Engineer: The target is a ketosteroid isomerase-like protein from Streptosporangiales, and the binder is a 76-residue minibinder.

Target sequence: MHPVITAFYRALQEADVEALVRLLHPEFEGRVAPGMPYGVGGVHRGPEDMLVNVWGVIARHYRTAPYAESCVAGPDGTFVVTGRYRGTAVATGRPYEAEFAHVLRLRDDRIVALHQYTDTAKWHEALAA

Starting binder: MQYIFRFEGGKLIPPVTLDPSIEFTLKIILQDKNGNYEFIDPGKKVRTIEEAEKIAKEYKDKNPDKSLIVDLRPVQ

Here is the predicted structure of the unmutated complex.
Amino acid sequence: MHPVITAFYRALQEADVEALVRLLHPEFEGRVAPGMPYGVGGVHRGPEDMLVNVWGVIARHYRTAPYAESCVAGPDGTFVVTGRYRGTAVATGRPYEAEFAHVLRLRDDRIVALHQYTDTAKWHEALAA
Amino acid sequence: MQYIFRFEGGKLIPPVTLDPSIEFTLKIILQDKNGNYEFIDPGKKVRTIEEAEKIAKEYKDKNPDKSLIVDLRPVQ
């Protein structure tokens, strides 16, 4: 697996903000599954938008991390990583797993694009009382 | 329980209320117009948003042309 991608999942697992920011290209675009709770779905431009409006919001409501299980290399710096999120919802204490696919594009040894597909039903089910 | 904020208009965004029983370490991230980052550890701890905003303001005042992010992590 490409070293940048290995470092990316490690940074997410460790909540390492400095590592995350250094791994993202300044022109980064994150497309987050539109069905995600808390309004984090959709298109986010730049590392700051992704950090504050996606990862920061998720970190307030879930204790969770993504675990990569496979990586398929494509053309033009494209990679498809599949795996699952594992964690708990903070408000309920409910454990959950949600499968994901991340389509990543690398440029200049940084992640310039991330498109997240995930089982948003699992994210929502964890919040149910 | 990590909190990540953008500092704009003298305020941390999005607004939250911190648990007053928890102390947080504060780190500052500055970004210039060219996309370059500077990571600063002031060596300070906070318990309230207002305390964090005061520290963020000090760094924003010294760096008016840069965007500023605050990263709060619980001490424990």

What is the site like?

Analyst: It is mostly helical and faces the binder's strands. The target offers hydrophobic V17, V21, L51 and V52, alongside acidic E18 and E48 and basic R22 and R60. All structures and binding effects here are computed, with none tested by experiment.

Engineer: Binder S67 hydrogen-bonds to target E48. Is the S67D variant a stronger binder?

Analyst: No, it is predicted to bind about as well, so the start remains our baseline. Aspartate puts a negative charge near E48, apparently at little cost.

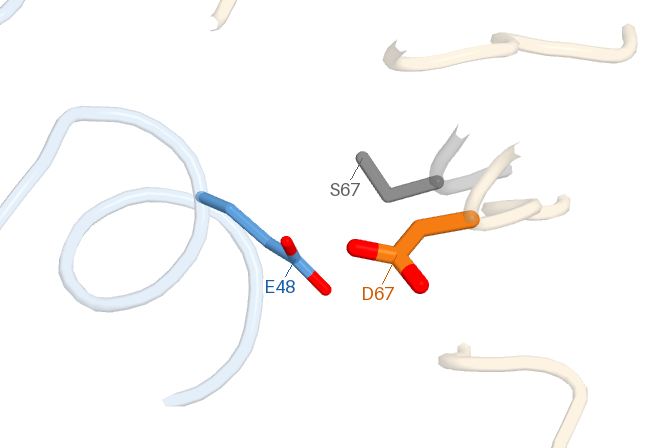
S67D beside target E48, with the old side chain gray, the new one orange and the target blue. These views use one predicted model apiece and draw its polar contacts as dashes; the description keeps to bonds found in a majority of the models.

Engineer: Binder Y3 rests against target R60. What is the expected outcome of Y3M?

Analyst: Likely comparable to the baseline, which stays. Methionine only grazes R60, suggesting that the ring's contact is dispensable.

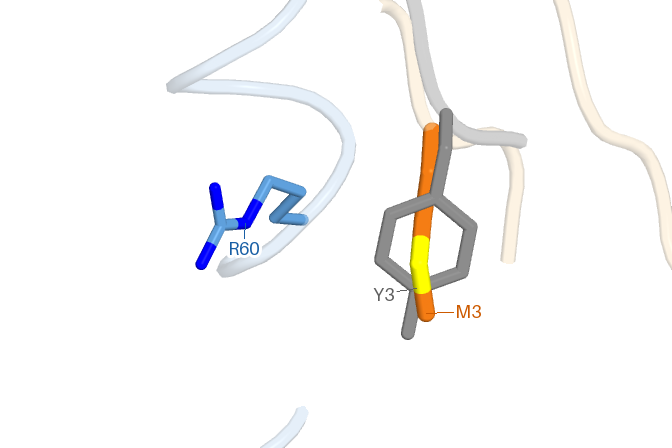
Y3M with target R60.

Engineer: Binder I4, on the first strand, nestles against target L51, V52 and G56. Does I4K reduce binding?

Analyst: Yes, predicted binding falls sharply, and the variant has no reliable placement on the target. Burying a charge in this hydrophobic patch is probably costly.

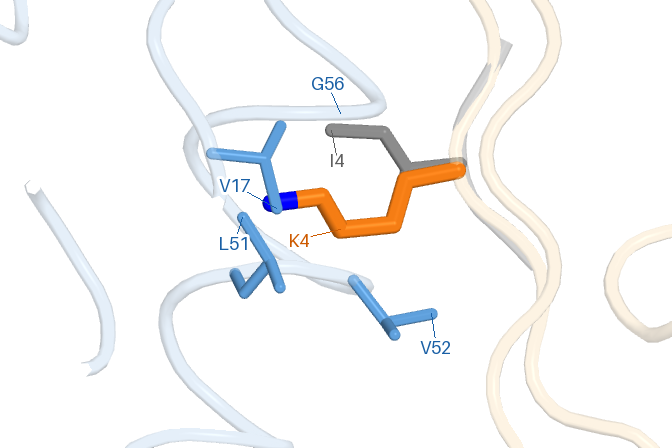
I4K laid onto the baseline pose, with target V17, L51, V52 and G56.

Engineer: Binder Y3 contacts target R60, I13 grazes V52, and I69 lies against E48. Is Y3N/I13L/I69S a stronger binder?

Analyst: No, it is predicted to be far weaker, and its binding arrangement is uncertain. Lost hydrophobic bulk at position 69 could contribute, but the edits cannot be separated.

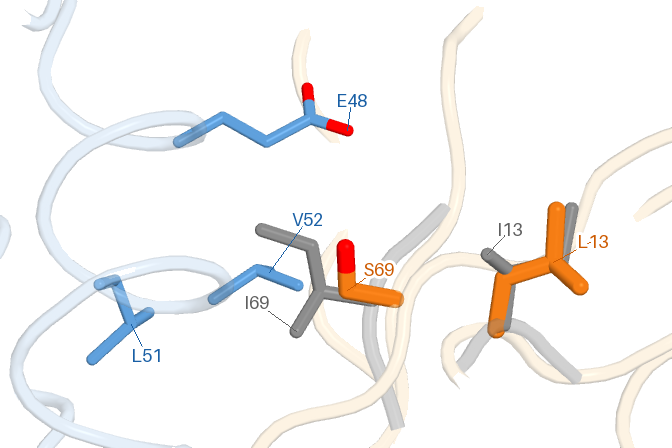
I69S and I13L laid onto the baseline pose, with target E48, L51 and V52.

Engineer: Binder P74, on the sixth strand, makes no lasting target contact. How should P74E compare with the baseline?

Analyst: Binding is likely improved, and P74E is carried forward. The glutamate makes no lasting contact either, though binder P14 now meets target R60. The contacts don't clearly explain the gain.

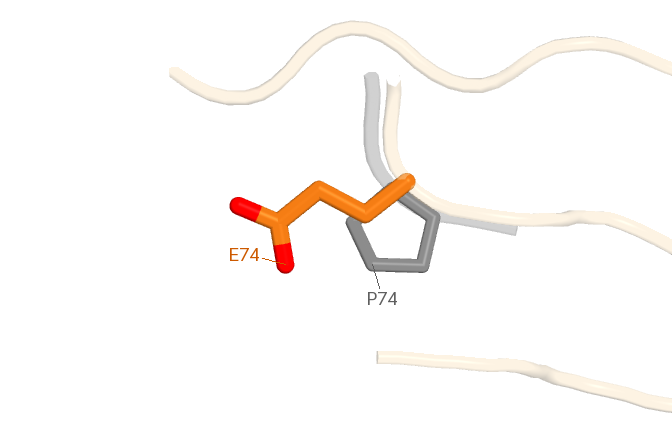
P74E, with no target residue close enough to draw.

Engineer: In this baseline, binder I4 touches target V17, L51, V52 and G56, and its backbone hydrogen-bonds to R60. Does I4H reduce binding?

Analyst: Yes, the predicted loss is large. No dependable bound arrangement emerges, perhaps because histidine's polar ring suits this oily patch poorly.

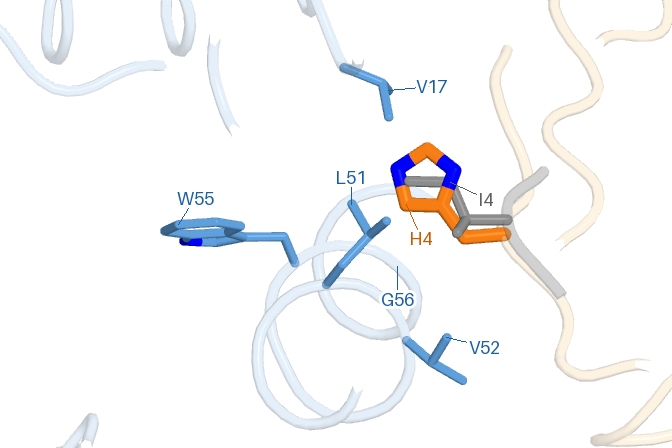
I4H with target V17, L51, V52, W55 and G56.

Engineer: Binder N34 sits in a loop with no consistent target contact. Is N34Y a stronger binder?

Analyst: No, it is expected to bind about as well, and is not kept. Tyrosine finds no stable partner on the target either.

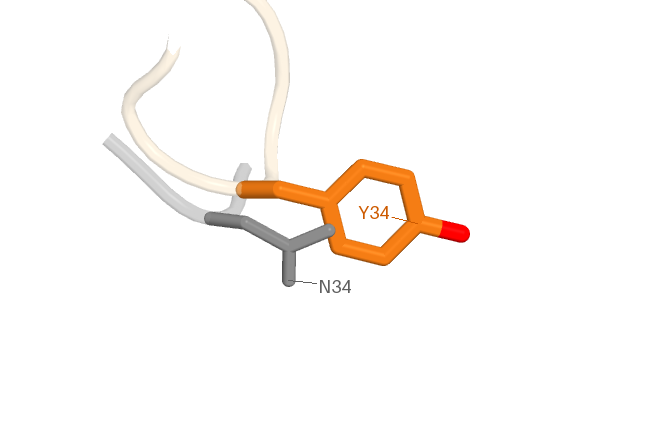
N34Y, with no target residue near enough to show.

Engineer: Binder F39, on the fourth strand, covers target E18, V21 and R22. What is expected of F39R?

Analyst: Likely comparable binding, so F39 stays. Arginine lies along E18 and forms a salt bridge with it, while binder I29 picks up target V21 and binder Y37 picks up R22. These gains may offset the lost ring.

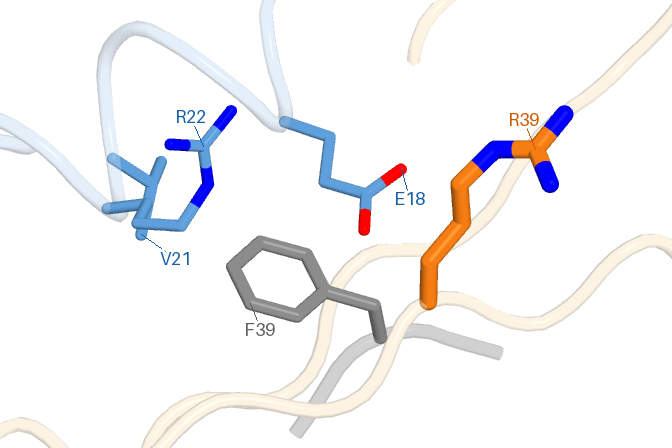
F39R with target E18, V21 and R22.

Engineer: Does I4A, which trims the binder side chain touching target V17, L51, V52 and G56, reduce binding?

Analyst: Yes, greatly, according to the prediction. Alanine still reaches L51 and V52 but loses V17, G56 and the backbone bond to R60. Being nonpolar seems insufficient without the bulk to fill the space.

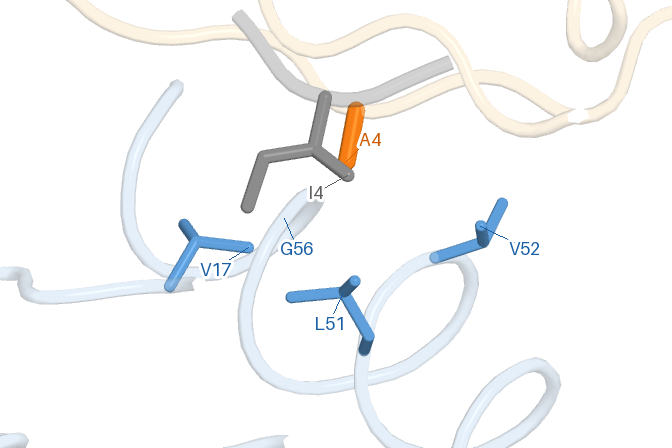
I4A with target V17, L51, V52 and G56.

Engineer: Binder Q2 hydrogen-bonds to the backbone of target A15, R6 forms a salt bridge with E48 and touches V52, and Q31 skims E48. Is Q2F/R6Y/Q31K a stronger binder?

Analyst: Yes, it is predicted to be far stronger, and becomes the baseline. F2 meets target V17 and A59, Y6 lies over E48 and V52 and hydrogen-bonds to E48's backbone, and K31 takes over the salt bridge. Binder Y37 gains a hydrogen bond to E48 as S67 loses its own. Adding packing while preserving a charge pair may be what helps, though this variant credits no single edit.

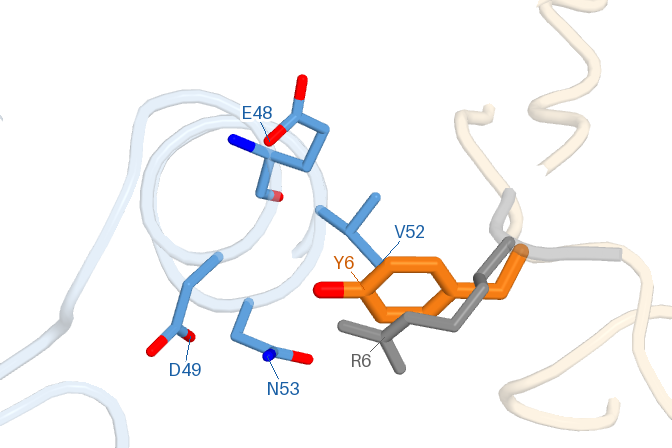
R6Y with target E48, D49, V52 and N53.

Engineer: Binder F2 now sits against target V17 and A59. What is the expected outcome of reverting it with F2Q?

Analyst: Likely comparable, and the baseline keeps F2. Glutamine only brushes the target, binder I4 regains target G56, and Y6 loses its bond to E48's backbone. The preceding gain therefore probably owes more to R6Y, Q31K or both.

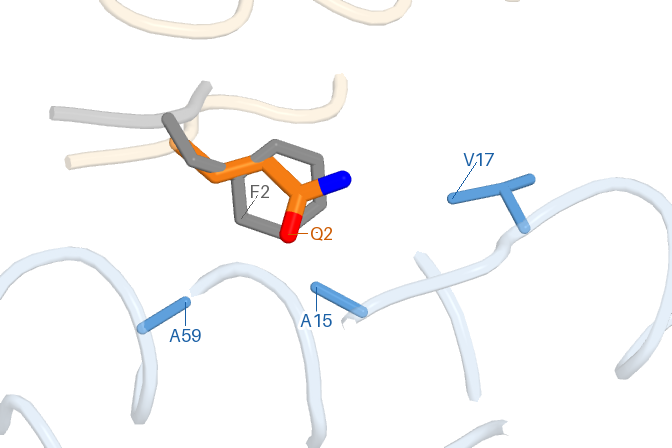
F2Q with target A15, V17 and A59.

Engineer: Binder I4 contacts target V17, L51 and V52 and bonds to R60, P14 leans on R60, and D71 grazes V17. Does I4W/P14L/D71E reduce binding?

Analyst: No, predicted binding holds, and the baseline is unchanged. Tryptophan spreads across target A15, V17, L51, W55 and G56, L14 makes a backbone hydrogen bond to R60, and E71 remains marginal. Binder F5 also reaches R60. Position 4 seems to accept a larger hydrophobic group, at least with these companions.

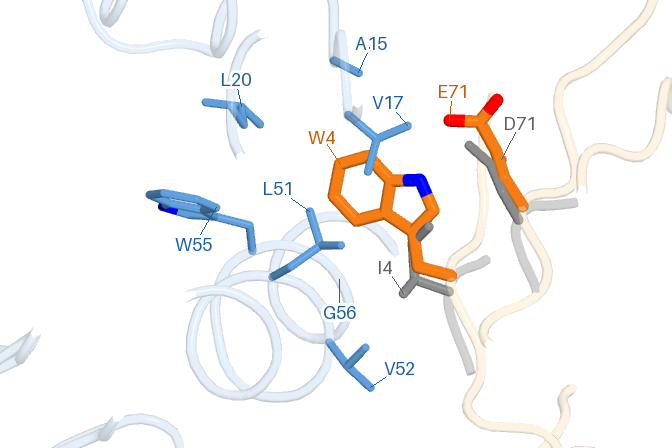
I4W and D71E with target A15, V17, L20, L51, V52, W55 and G56.

Engineer: Binder I69, on the sixth strand, touches target E48 and V52. Is I69L a stronger binder?

Analyst: Yes, it is predicted to be stronger, and I69L joins the baseline. Leucine keeps only E48, while binder I4 loses target L51 and Y6 loses its bond to E48's backbone. Those losses don't explain an improvement; leucine's different branching may simply fit better.

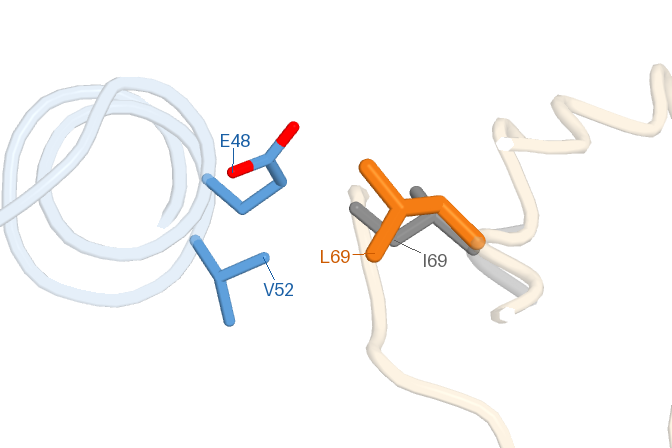
I69L with target E48 and V52.

Engineer: Binder F2 contacts target V17 and A59, Y37 touches V21 and hydrogen-bonds to E48, and F39 covers E18 and V21. How should F2Q/Y37R/F39M fare?

Analyst: Binding is likely much impaired. Q2 bonds to target A15's backbone, R37 touches V21 and P47 and forms a salt bridge with E48, and M39 meets V17 and E18. F2Q alone is neutral on an earlier baseline, so suspicion falls on losing the fourth strand's rings, without singling out either.

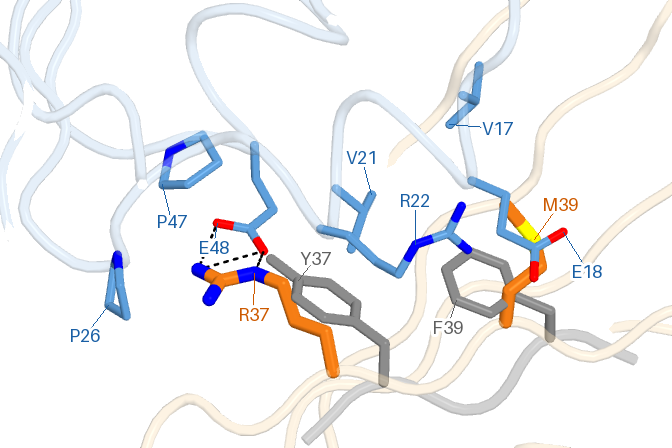
Y37R and F39M with target V17, E18, V21, R22, P26, P47 and E48.

Engineer: Does F39E, replacing the binder ring that lies on target E18 and V21, reduce binding?

Analyst: Yes, it reduces predicted binding. Glutamate loses V21 and stays against E18, where like charges probably repel. Arginine, tolerated here earlier, can pair with E18 instead.

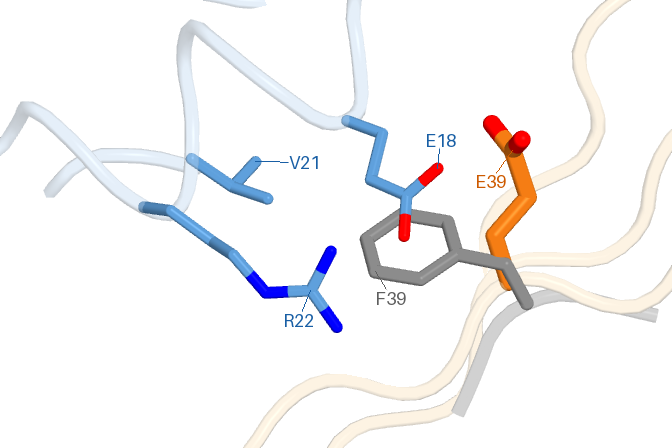
F39E with target E18, V21 and R22.

Engineer: Binder L69 presses against target E48. Is L69A a stronger binder?

Analyst: No, it is expected to be far weaker. Alanine loses hold of the target, although binder I4 regains target V17 and L51. Position 69 appears to need a sizable hydrophobic side chain, which also fits the variant containing I69S.

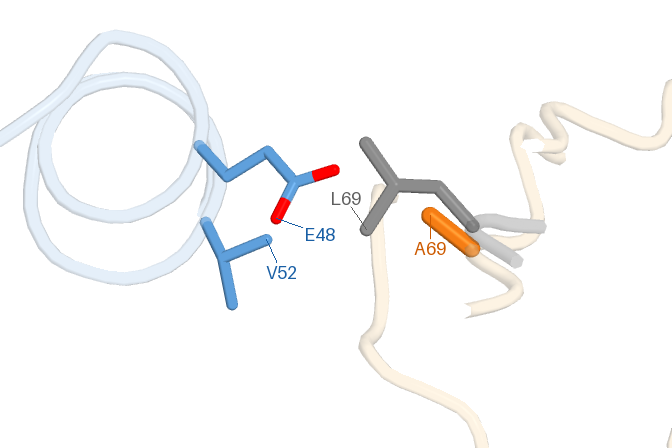
L69A with target E48 and V52.

Engineer: Binder Y37 lies against target V21 and E48 and hydrogen-bonds to the latter. What is the expected outcome of Y37I?

Analyst: Likely impaired relative to the baseline. Isoleucine keeps V21 but loses E48, while binder F39 picks up target R22. Tyrosine's reach and hydroxyl probably let it serve both the nonpolar and the acidic neighbor.

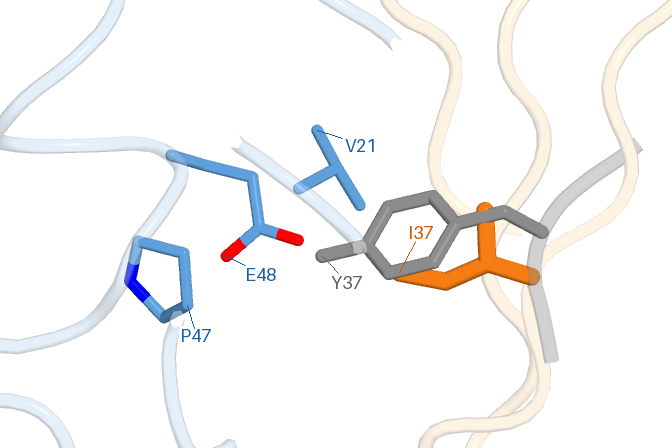
Y37I with target V21, P47 and E48.

Engineer: Does F39W, enlarging the binder ring over target E18 and V21, reduce binding?

Analyst: Yes, modeled binding drops. Tryptophan keeps both partners and adds V17, so the contacts don't explain the loss. The larger ring may fit less comfortably.

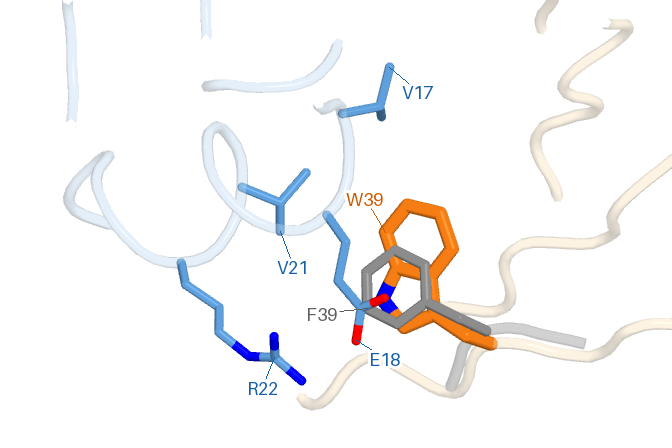
F39W with target V17, E18, V21 and R22.

Engineer: Binder F5 and I13 skim target V52, while Y6 covers E48 and V52 and now hydrogen-bonds to D49's backbone. Is F5R/Y6A/I13T a stronger binder?

Analyst: No, it is predicted to be much weaker. R5 brings positive charge near target R60, and A6 and T13 only graze V52. Binder I4 loses V52, and F2 shifts from target V17 to A15. Repulsion and the missing tyrosine are both plausible causes, but neither is isolated.

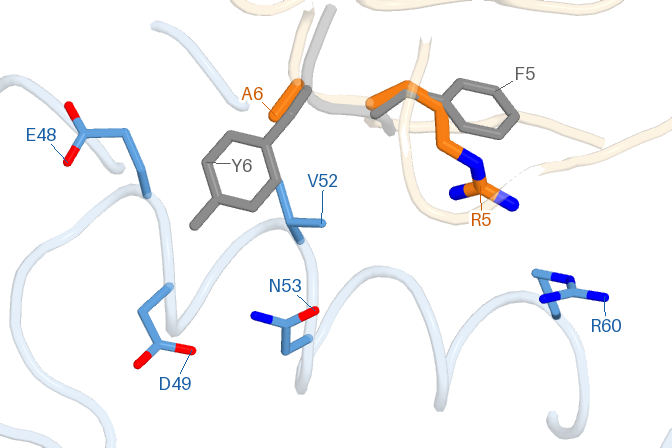
Y6A and F5R with target E48, D49, V52, N53 and R60.

Engineer: Which design ranks best overall?

Analyst: The one carrying Q2F/R6Y/Q31K/I69L/P74E. It is predicted to bind far better than the start, with a confidently modeled interface.

Final binder: MFYIFYFEGGKLIPPVTLDPSIEFTLKIILKDKNGNYEFIDPGKKVRTIEEAEKIAKEYKDKNPDKSLLVDLREVQ

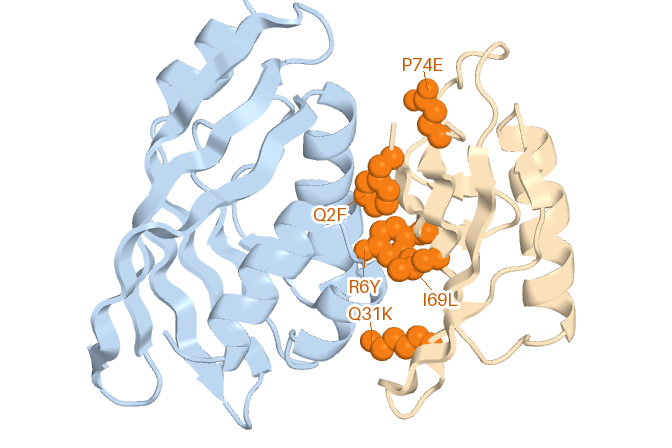
The whole final complex, with the target pale blue, the binder pale orange and side chains that differ from the start as orange spheres.

Engineer: What does this target want from a binder?

Analyst: The predictions favor hydrophobic bulk at binder position 4, facing the patch around target V52, and leucine at 69 against target E48. They favor surrounding E48 with packing and polar partners: Y37 with its hydrogen bond, plus Y6 and the K31 salt bridge, which are supported as a pair. Phenylalanine suits position 39 over target E18 and V21, with arginine comparable on an earlier baseline.

Binder F2, Y3, V16 and R73 complete the interface, though the first two tolerate replacement and the others are untested. E74 is favored for no clear structural reason.

The predictions argue against lysine, histidine or alanine at 4, a small residue at 69, isoleucine at 37, and glutamate or tryptophan at 39. Less certainly, they argue against removing the ring at 6 or placing a positive charge at 5, beside target R60.